A nanobody against a cyanobacterial LuxR-type protein

A surface that sets greasy helical side chains beside a glycine-rich loop poses a double chemical problem. Valine, isoleucine and leucine offer a partner little but shape, while the loop offers mostly backbone, whose polar groups are costly to bury without hydrogen bonds. Such a site was the target here, on an HTH luxR-type domain-containing protein from Synechococcales, and the binder was a nanobody (VHH). All structures and effects described were predicted by modelling, and none was checked by experiment.

Target sequence: MEPAAIYGHHQPLHRQVLAACDGWRIAVCTSNAQVRVITKLLLDQALESRSIAELLAQHPEASEPLLVISDDDLPDGGADLLMDQVRARPGQGLARFLIVLPLAVADERLQQLWQQGADALLSLENGGSGLGLRMILALVAGGSSLDPSFDQRLRQRARARSGDCLHPRLSPTEQELLLALARGRSSREIAALRQVRCDSVRRQISHLYRKANVSHQRGLLAWALEQGLLRPADLSGP

Starting nanobody: EVQLVESGGGLVQAGGSLRLSCVASGITLSDYILAWYRQPPGNERDWVATIENDRTFYADSVKGRFTVSRDNAKNTLYLQMNSLEPEDTATYYCWDFWHSIWGQGTLVTVSS

Folding the sequences together gives this model.
Amino acid sequence: MEPAAIYGHHQPLHRQVLAACDGWRIAVCTSNAQVRVITKLLLDQALESRSIAELLAQHPEASEPLLVISDDDLPDGGADLLMDQVRARPGQGLARFLIVLPLAVADERLQQLWQQGADALLSLENGGSGLGLRMILALVAGGSSLDPSFDQRLRQRARARSGDCLHPRLSPTEQELLLALARGRSSREIAALRQVRCDSVRRQISHLYRKANVSHQRGLLAWALEQGLLRPADLSGP
Amino acid sequence: EVQLVESGGGLVQAGGSLRLSCVASGITLSDYILAWYRQPPGNERDWVATIENDRTFYADSVKGRFTVSRDNAKNTLYLQMNSLEPEDTATYYCWDFWHSIWGQGTLVTVSS
């Protein structure tokens, strides 16, 4: 009996996720027993840890792409500290972060984690199903993803705070990438600035093209202007 | 239409036993990751137990006292709760991972 055959109608998605994660190290860093059981069942190649210190001991260098699945309630810090310390590892390997949060998380904390560069935010309450698996696909493809409940709350918060056009479906990292492209920086220049591999930046650009349904950079920039993600002043320089 | 309906809750004395049931309609339980959760009064929902095929997993607080099982012929998930303690007082929920759905819950009250 094949292990994946027992997951019913999600079997094709699960196989797709496992194939997409080829070449990635997967770290599951959580104090939440539910998350550990689910990830053990679905991501058998993942290394489990229960603290930031343990995760760092298992993954001391950024030599390979790393997918981190974590919560915000670790004994030695929150997800913000985890992301900072994982990013501080020596090397140029990319790290992507899927953070699992209760729906009851405060709006301020939700906004903070998103702004500090979490690549996906998933609620514990919606974390089953295909949503978590589809988020993993997005992350390894260079994109970002938000649980619909968190996306709605971030959009409402943005409207309440100002009249500025804020687009929470683009992560801060994706917005920075978009601005760098608008200013004429190459993928090589962006990779150097961000201290990551050029291939990682190219994958992120390709994900932006797919998100905008365009095939080239001029089309992406036109789409971004139309969506209010860029202003004409953002184009061509500093 | 997929639904999960819990039953079997009630008032029980400490040291007693209860068996909770979760009946599914619109799906077949035989192939899914299923779990029991509980929400104590005034607290967040806590994981209790998970079953996937023949593999079972338990929270440390219930290990040895609670047993999760299922009857595929009745499309039903069970939670046998023995040696109940007042700390087990909670609304108990059945959860289907793949559909990401919850039942309405069944209240268990354990008196001292």

Residues are numbered sequentially along each chain, not by an antibody scheme. Every change was made in the nanobody, and each variant was built from and compared with the running best.

Trial 1. The change F97→I replaced a CDR3 ring that lay against target I38, L42 and G128, at a position whose backbone was hydrogen-bonded to that of target S129. It was predicted to be harmful, and the starting design remained the running best. The variant could not be placed reliably on the target. A shorter, branched side chain may have failed to span helix and loop as the ring did.

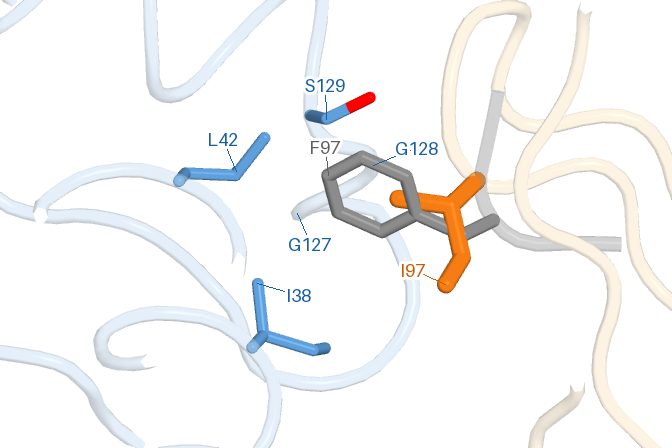
F97→I is shown with the old side chain in gray, the new one in orange, and target I38, L42, G127, G128 and S129 in blue. Each close-up shows one of several predicted models, with close polar atoms joined by dashes; a bond that most other predictions lack is treated as absent in the text.

Trial 2. N53→W and F57→Y were made together in CDR2, where N53 had no lasting contact and F57 covered target V37 and L41. The pair was predicted to be harmful and was dropped. No dependable binding geometry emerged. Either the bulk of tryptophan or a hydroxyl on a nonpolar patch could have been responsible.

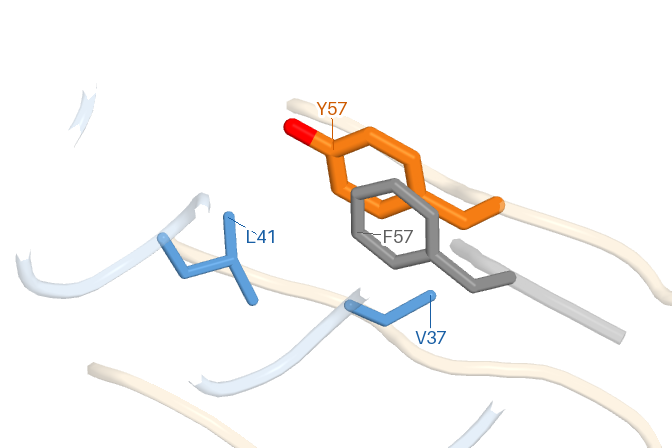
F57→Y is shown beside target V37 and L41.

Trial 3. E52→D shortened a CDR2 side chain that touched target I6 and L41, while F57→R replaced the ring over target V37 and L41. This combination was also predicted to be harmful. Its placement was uncertain. A charge would plausibly suit that greasy patch poorly, but the effect of arginine was not separated from that of aspartate.

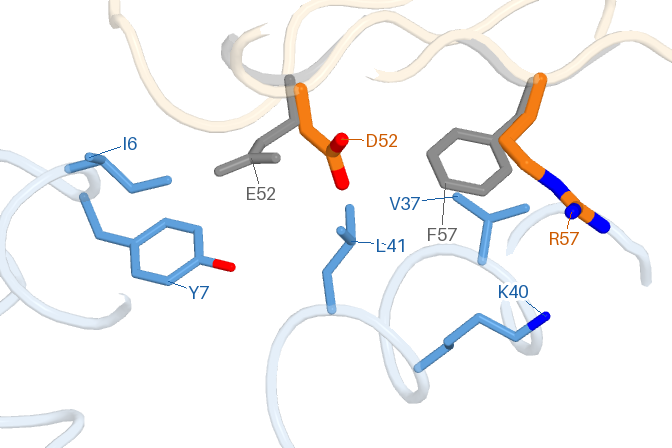
F57→R and E52→D are laid onto the earlier design's pose near target I6, Y7, V37, K40 and L41.

Trial 4. In CDR3, S100→K put a long, positive side chain where serine had rested against target S129. The change was predicted to be harmful, so serine stayed. The modelled complex was too uncertain to show why, although lysine's length or charge may have been awkward so close to the target loop.

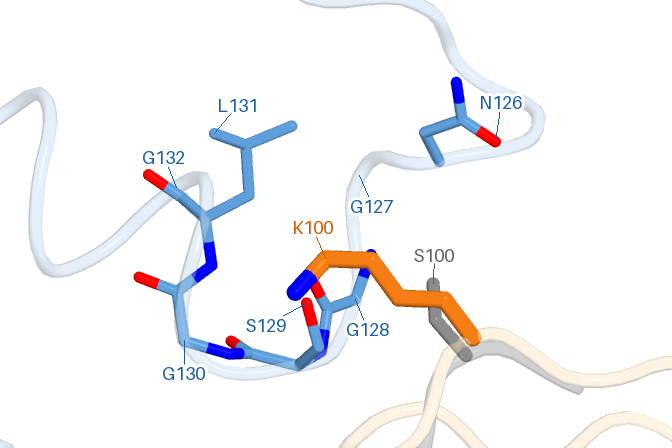
S100→K is superimposed on the earlier pose beside target residues N126 through G132.

Trial 5. F97→N substituted a small amide for the ring that met target I38, L42 and G128. Asparagine was predicted to be harmful, and no trustworthy arrangement of the chains was found. A polar group was probably a poor replacement for a broad hydrocarbon face next to isoleucine and leucine.

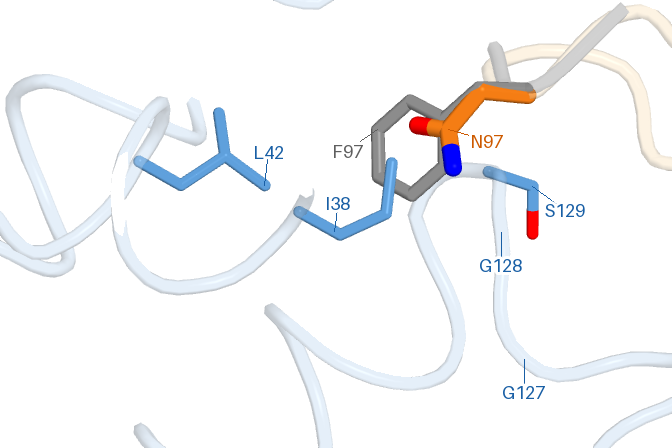
F97→N is laid onto the earlier pose among target I38, L42, G127, G128 and S129.

Trial 6. Y32→E introduced an acid in CDR1, replacing a tyrosine that had no consistent partner on the target. It was predicted to be helpful, and the variant became the running best. The glutamate only grazed target H10. A weak polar attraction to the histidine was conceivable, but so slight a contact did not by itself explain the gain.

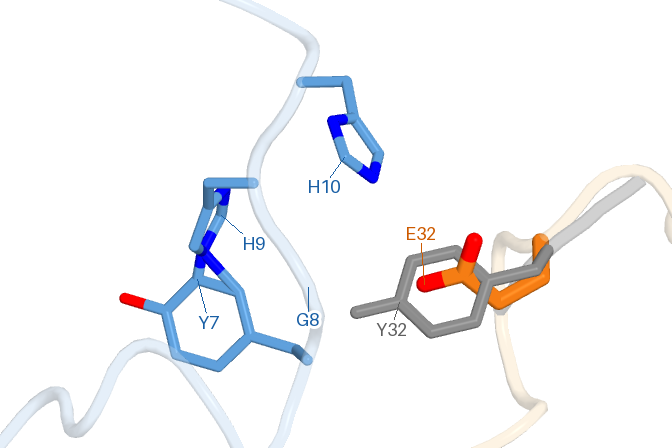
Y32→E is shown near target Y7, G8, H9 and H10.

Trial 7. I33→F enlarged a CDR1 residue seated against target L41 and L42, and S100→N altered the serine that now lay on target G128. Together they were predicted to be very harmful, and neither was carried forward. The variant had no well-defined position on the target. The ring may have crowded the leucines, though this trial alone could not assign the loss.

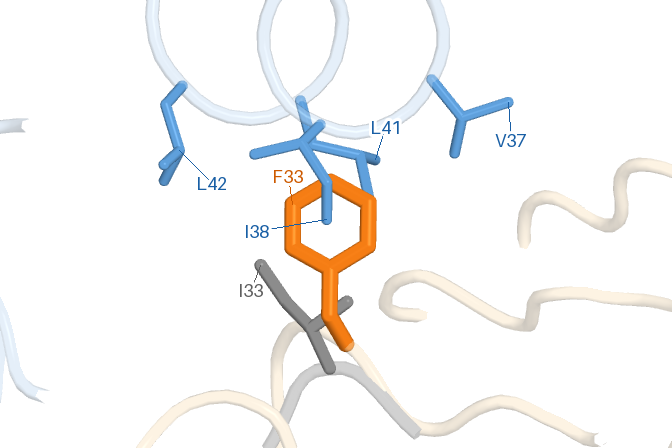
I33→F is superimposed on the earlier pose with target V37, I38, L41 and L42.

Trial 8. W98→L and H99→L changed neighboring CDR3 residues. W98 had contacted target H10, L42 and L133 and shared a backbone hydrogen bond with target S129, whereas H99 only brushed target H10 and S129. The double change was predicted to be severely harmful. New contacts could not be assigned. Loss of the broad indole seemed the likelier cause, given its fuller engagement, but it was not tested alone.

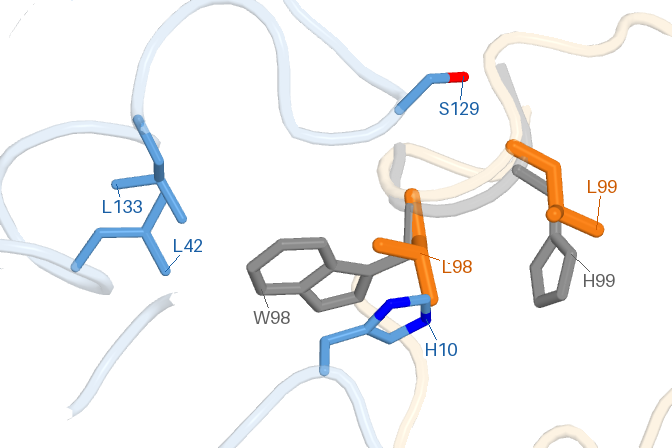
W98→L and H99→L are laid onto the earlier pose near target H10, L42, S129 and L133.

Trial 9. S100→N was made by itself, at the serine adjoining target G128. It was predicted to be harmless but brought no clear gain, and the running best stood. The asparagine lay against target G128 and S129 and hydrogen-bonded to the backbone of target E125, perhaps only repaying the cost of shedding its water. This neutral result pointed to I33→F as the likely source of the loss in trial 7.

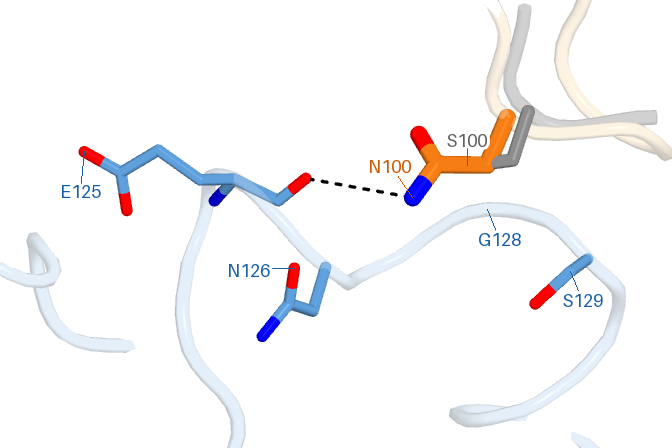
S100→N is shown with target E125, N126, G128 and S129.

Trial 10. E52→L exchanged the acid resting on target L41 for a hydrocarbon. The prediction was that this would be harmful, and glutamate was retained. Leucine reached target Y7 as well as L41, and CDR3 shifted its contacts. Nanobody W95 met target G128, nanobody S100 hydrogen-bonded to the backbone of target E125, and the backbone bond of nanobody W98 moved from target S129 to G128. The added nonpolar contact may have come at the expense of the overall fit.

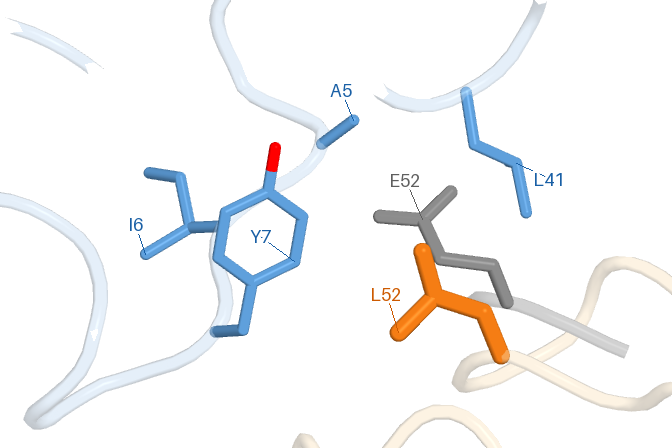
E52→L is shown near target A5, I6, Y7 and L41.

Trial 11. F57→V and F97→I replaced rings with branched aliphatic groups. F57 had covered target V37, K40 and L41, and F97 had bridged target I38, L42 and G128. The pair was predicted to be strongly harmful, leaving no credible model of the complex. Trial 1 suggested that F97→I contributed, but the share due to valine remained unknown.

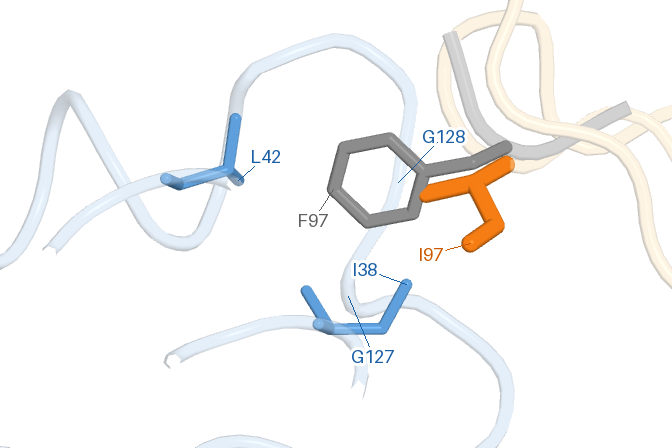
F97→I is superimposed on the earlier pose beside target I38, L42, G127 and G128.

Trial 12. F97→L kept a sizeable nonpolar side chain at the position facing target I38, L42 and G128. Leucine was predicted to be very harmful, and phenylalanine stayed. The binding geometry was unresolved. Because leucine lacks both isoleucine's branch near the backbone and asparagine's polarity, the simplest inference for all three was that the site needed the ring's size and flatness.

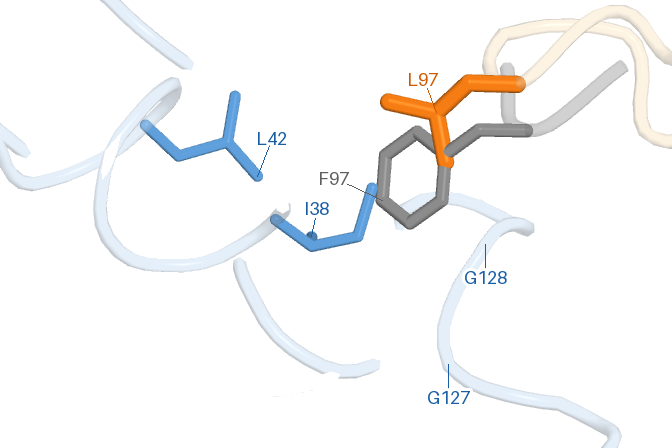
F97→L is shown among target I38, L42, G127 and G128.

Trial 13. E52→G removed the side chain lying on target L41, and H99→E replaced a histidine in glancing contact with target H10 and S129. The combination was predicted to be helpful, and both changes joined E32 in the running best. Glycine made only marginal contact with target L41, and the new glutamate had no persistent partner, so the contacts did not explain the gain. Extra room or backbone freedom in CDR2 might have mattered, as might the altered charge of CDR3, and neither change could be credited alone.

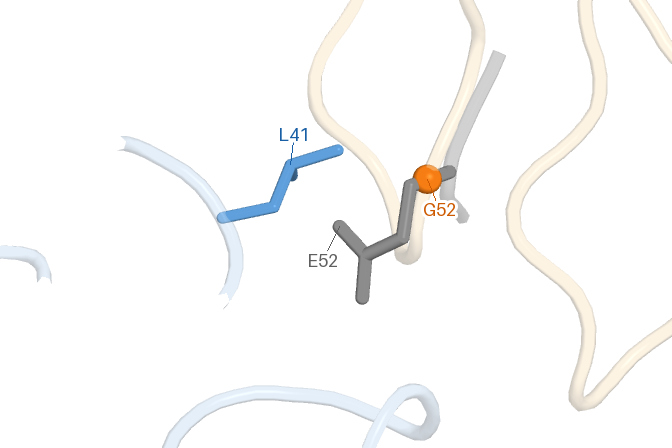
E52→G is shown beside target L41.

Trial 14. F97→L was repeated in the new running best, where the ring touched target I38, L42, G127 and G128. Once more it was predicted to be very harmful and was discarded. The nanobody could not be positioned with confidence. The preference for phenylalanine apparently survived the changes at positions 52 and 99.

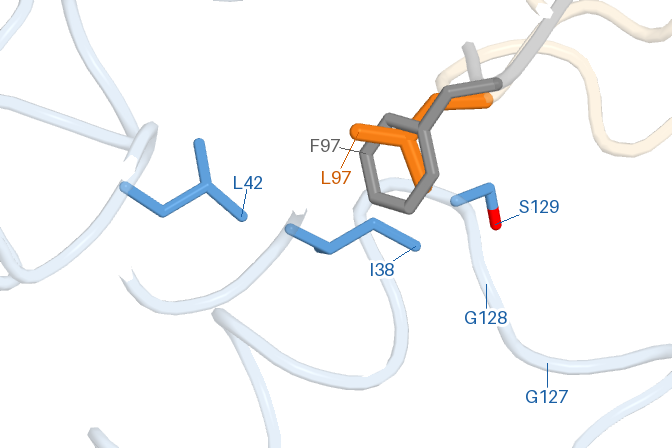
F97→L is shown with target I38, L42, G127, G128 and S129.

Trial 15. S100→N was also repeated, at a serine that now only skimmed target G128 and S129. This time it was predicted to be helpful, and it entered the running best. Asparagine settled against both loop residues, and nanobody W95 gained contact with target I38. The larger side chain may have closed a gap that was absent in trial 9, when serine already sat snugly against the loop.

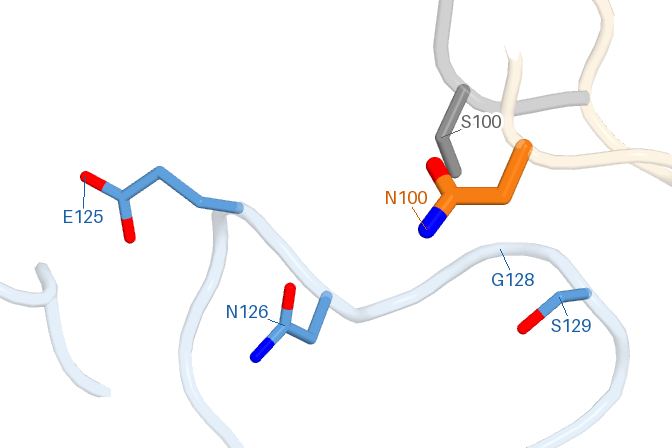
S100→N is shown beside target E125, N126, G128 and S129.

Trial 16. G52→A added a methyl group where glycine had scarcely reached target L41. The addition was predicted to be harmful, so glycine was kept. Alanine contacted target Y7 and L41, as leucine had in trial 10. Both results suggested that nonpolar bulk directed toward that tyrosine disturbed the fit, although the loss of glycine's flexibility could also have counted here.

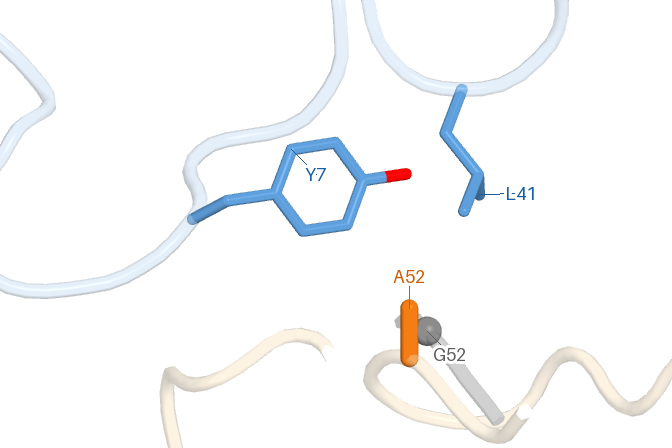
G52→A is shown near target Y7 and L41.

Trial 17. N100→D turned the amide lying against target G128 and S129 into an acid of nearly the same shape. Aspartate was predicted to be harmful and was not adopted. It kept the same neighbors. Elsewhere, nanobody N53 met target L41, the backbone of nanobody W98 hydrogen-bonded to target H10, and nanobody R55 no longer held its positive charge close to target K40. These seemingly favorable shifts did not account for the loss, which may have reflected the cost of partly burying a charge against an uncharged loop.

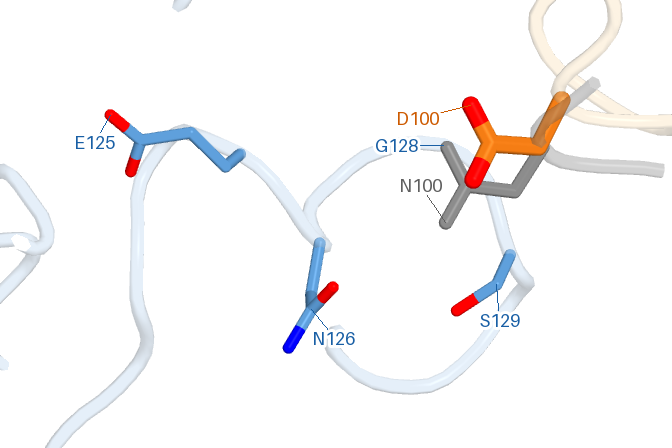
N100→D is shown with target E125, N126, G128 and S129.

The best design overall was that of trial 15, which carried Y32→E, E52→G, H99→E and S100→N. It was predicted to be far better than the starting nanobody, and its interface was modelled with confidence.

Final nanobody: EVQLVESGGGLVQAGGSLRLSCVASGITLSDEILAWYRQPPGNERDWVATIGNDRTFYADSVKGRFTVSRDNAKNTLYLQMNSLEPEDTATYYCWDFWENIWGQGTLVTVSS

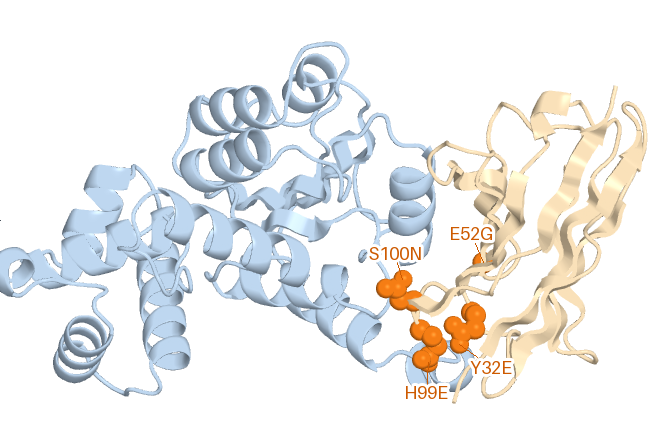
The whole final complex is shown with the target in pale blue, the nanobody in pale orange, and the side chains that differ from the start as orange spheres.

The predictions favored a binder that covered the target's nonpolar helical face with closely fitted, largely aromatic side chains. The clearest preference was for nanobody F97, which spanned target I38, L42 and G128 and made a backbone hydrogen bond to target S129. Beside it, nanobody W98 met target Q11, H14, L42 and L133, nanobody I33 met target L41 and L42, and nanobody F57 covered target V37, K40 and L41, although these positions were varied only in paired changes. Nanobody W47, T50 and W95 extended the cover, and nanobody Y37 hydrogen-bonded to target Q34. These were never varied, nor was nanobody R55, which remained near the like charge of target K40.

Around that core, the predictions favored glutamate at nanobody position 32, glycine at 52 together with glutamate at 99, and a compact, neutral polar residue at 100, with asparagine preferred once that pair was present. They argued against aliphatic or small polar replacements for F97, alanine or leucine at 52, a charge of either sign at 100, and probably a bulky ring at 33.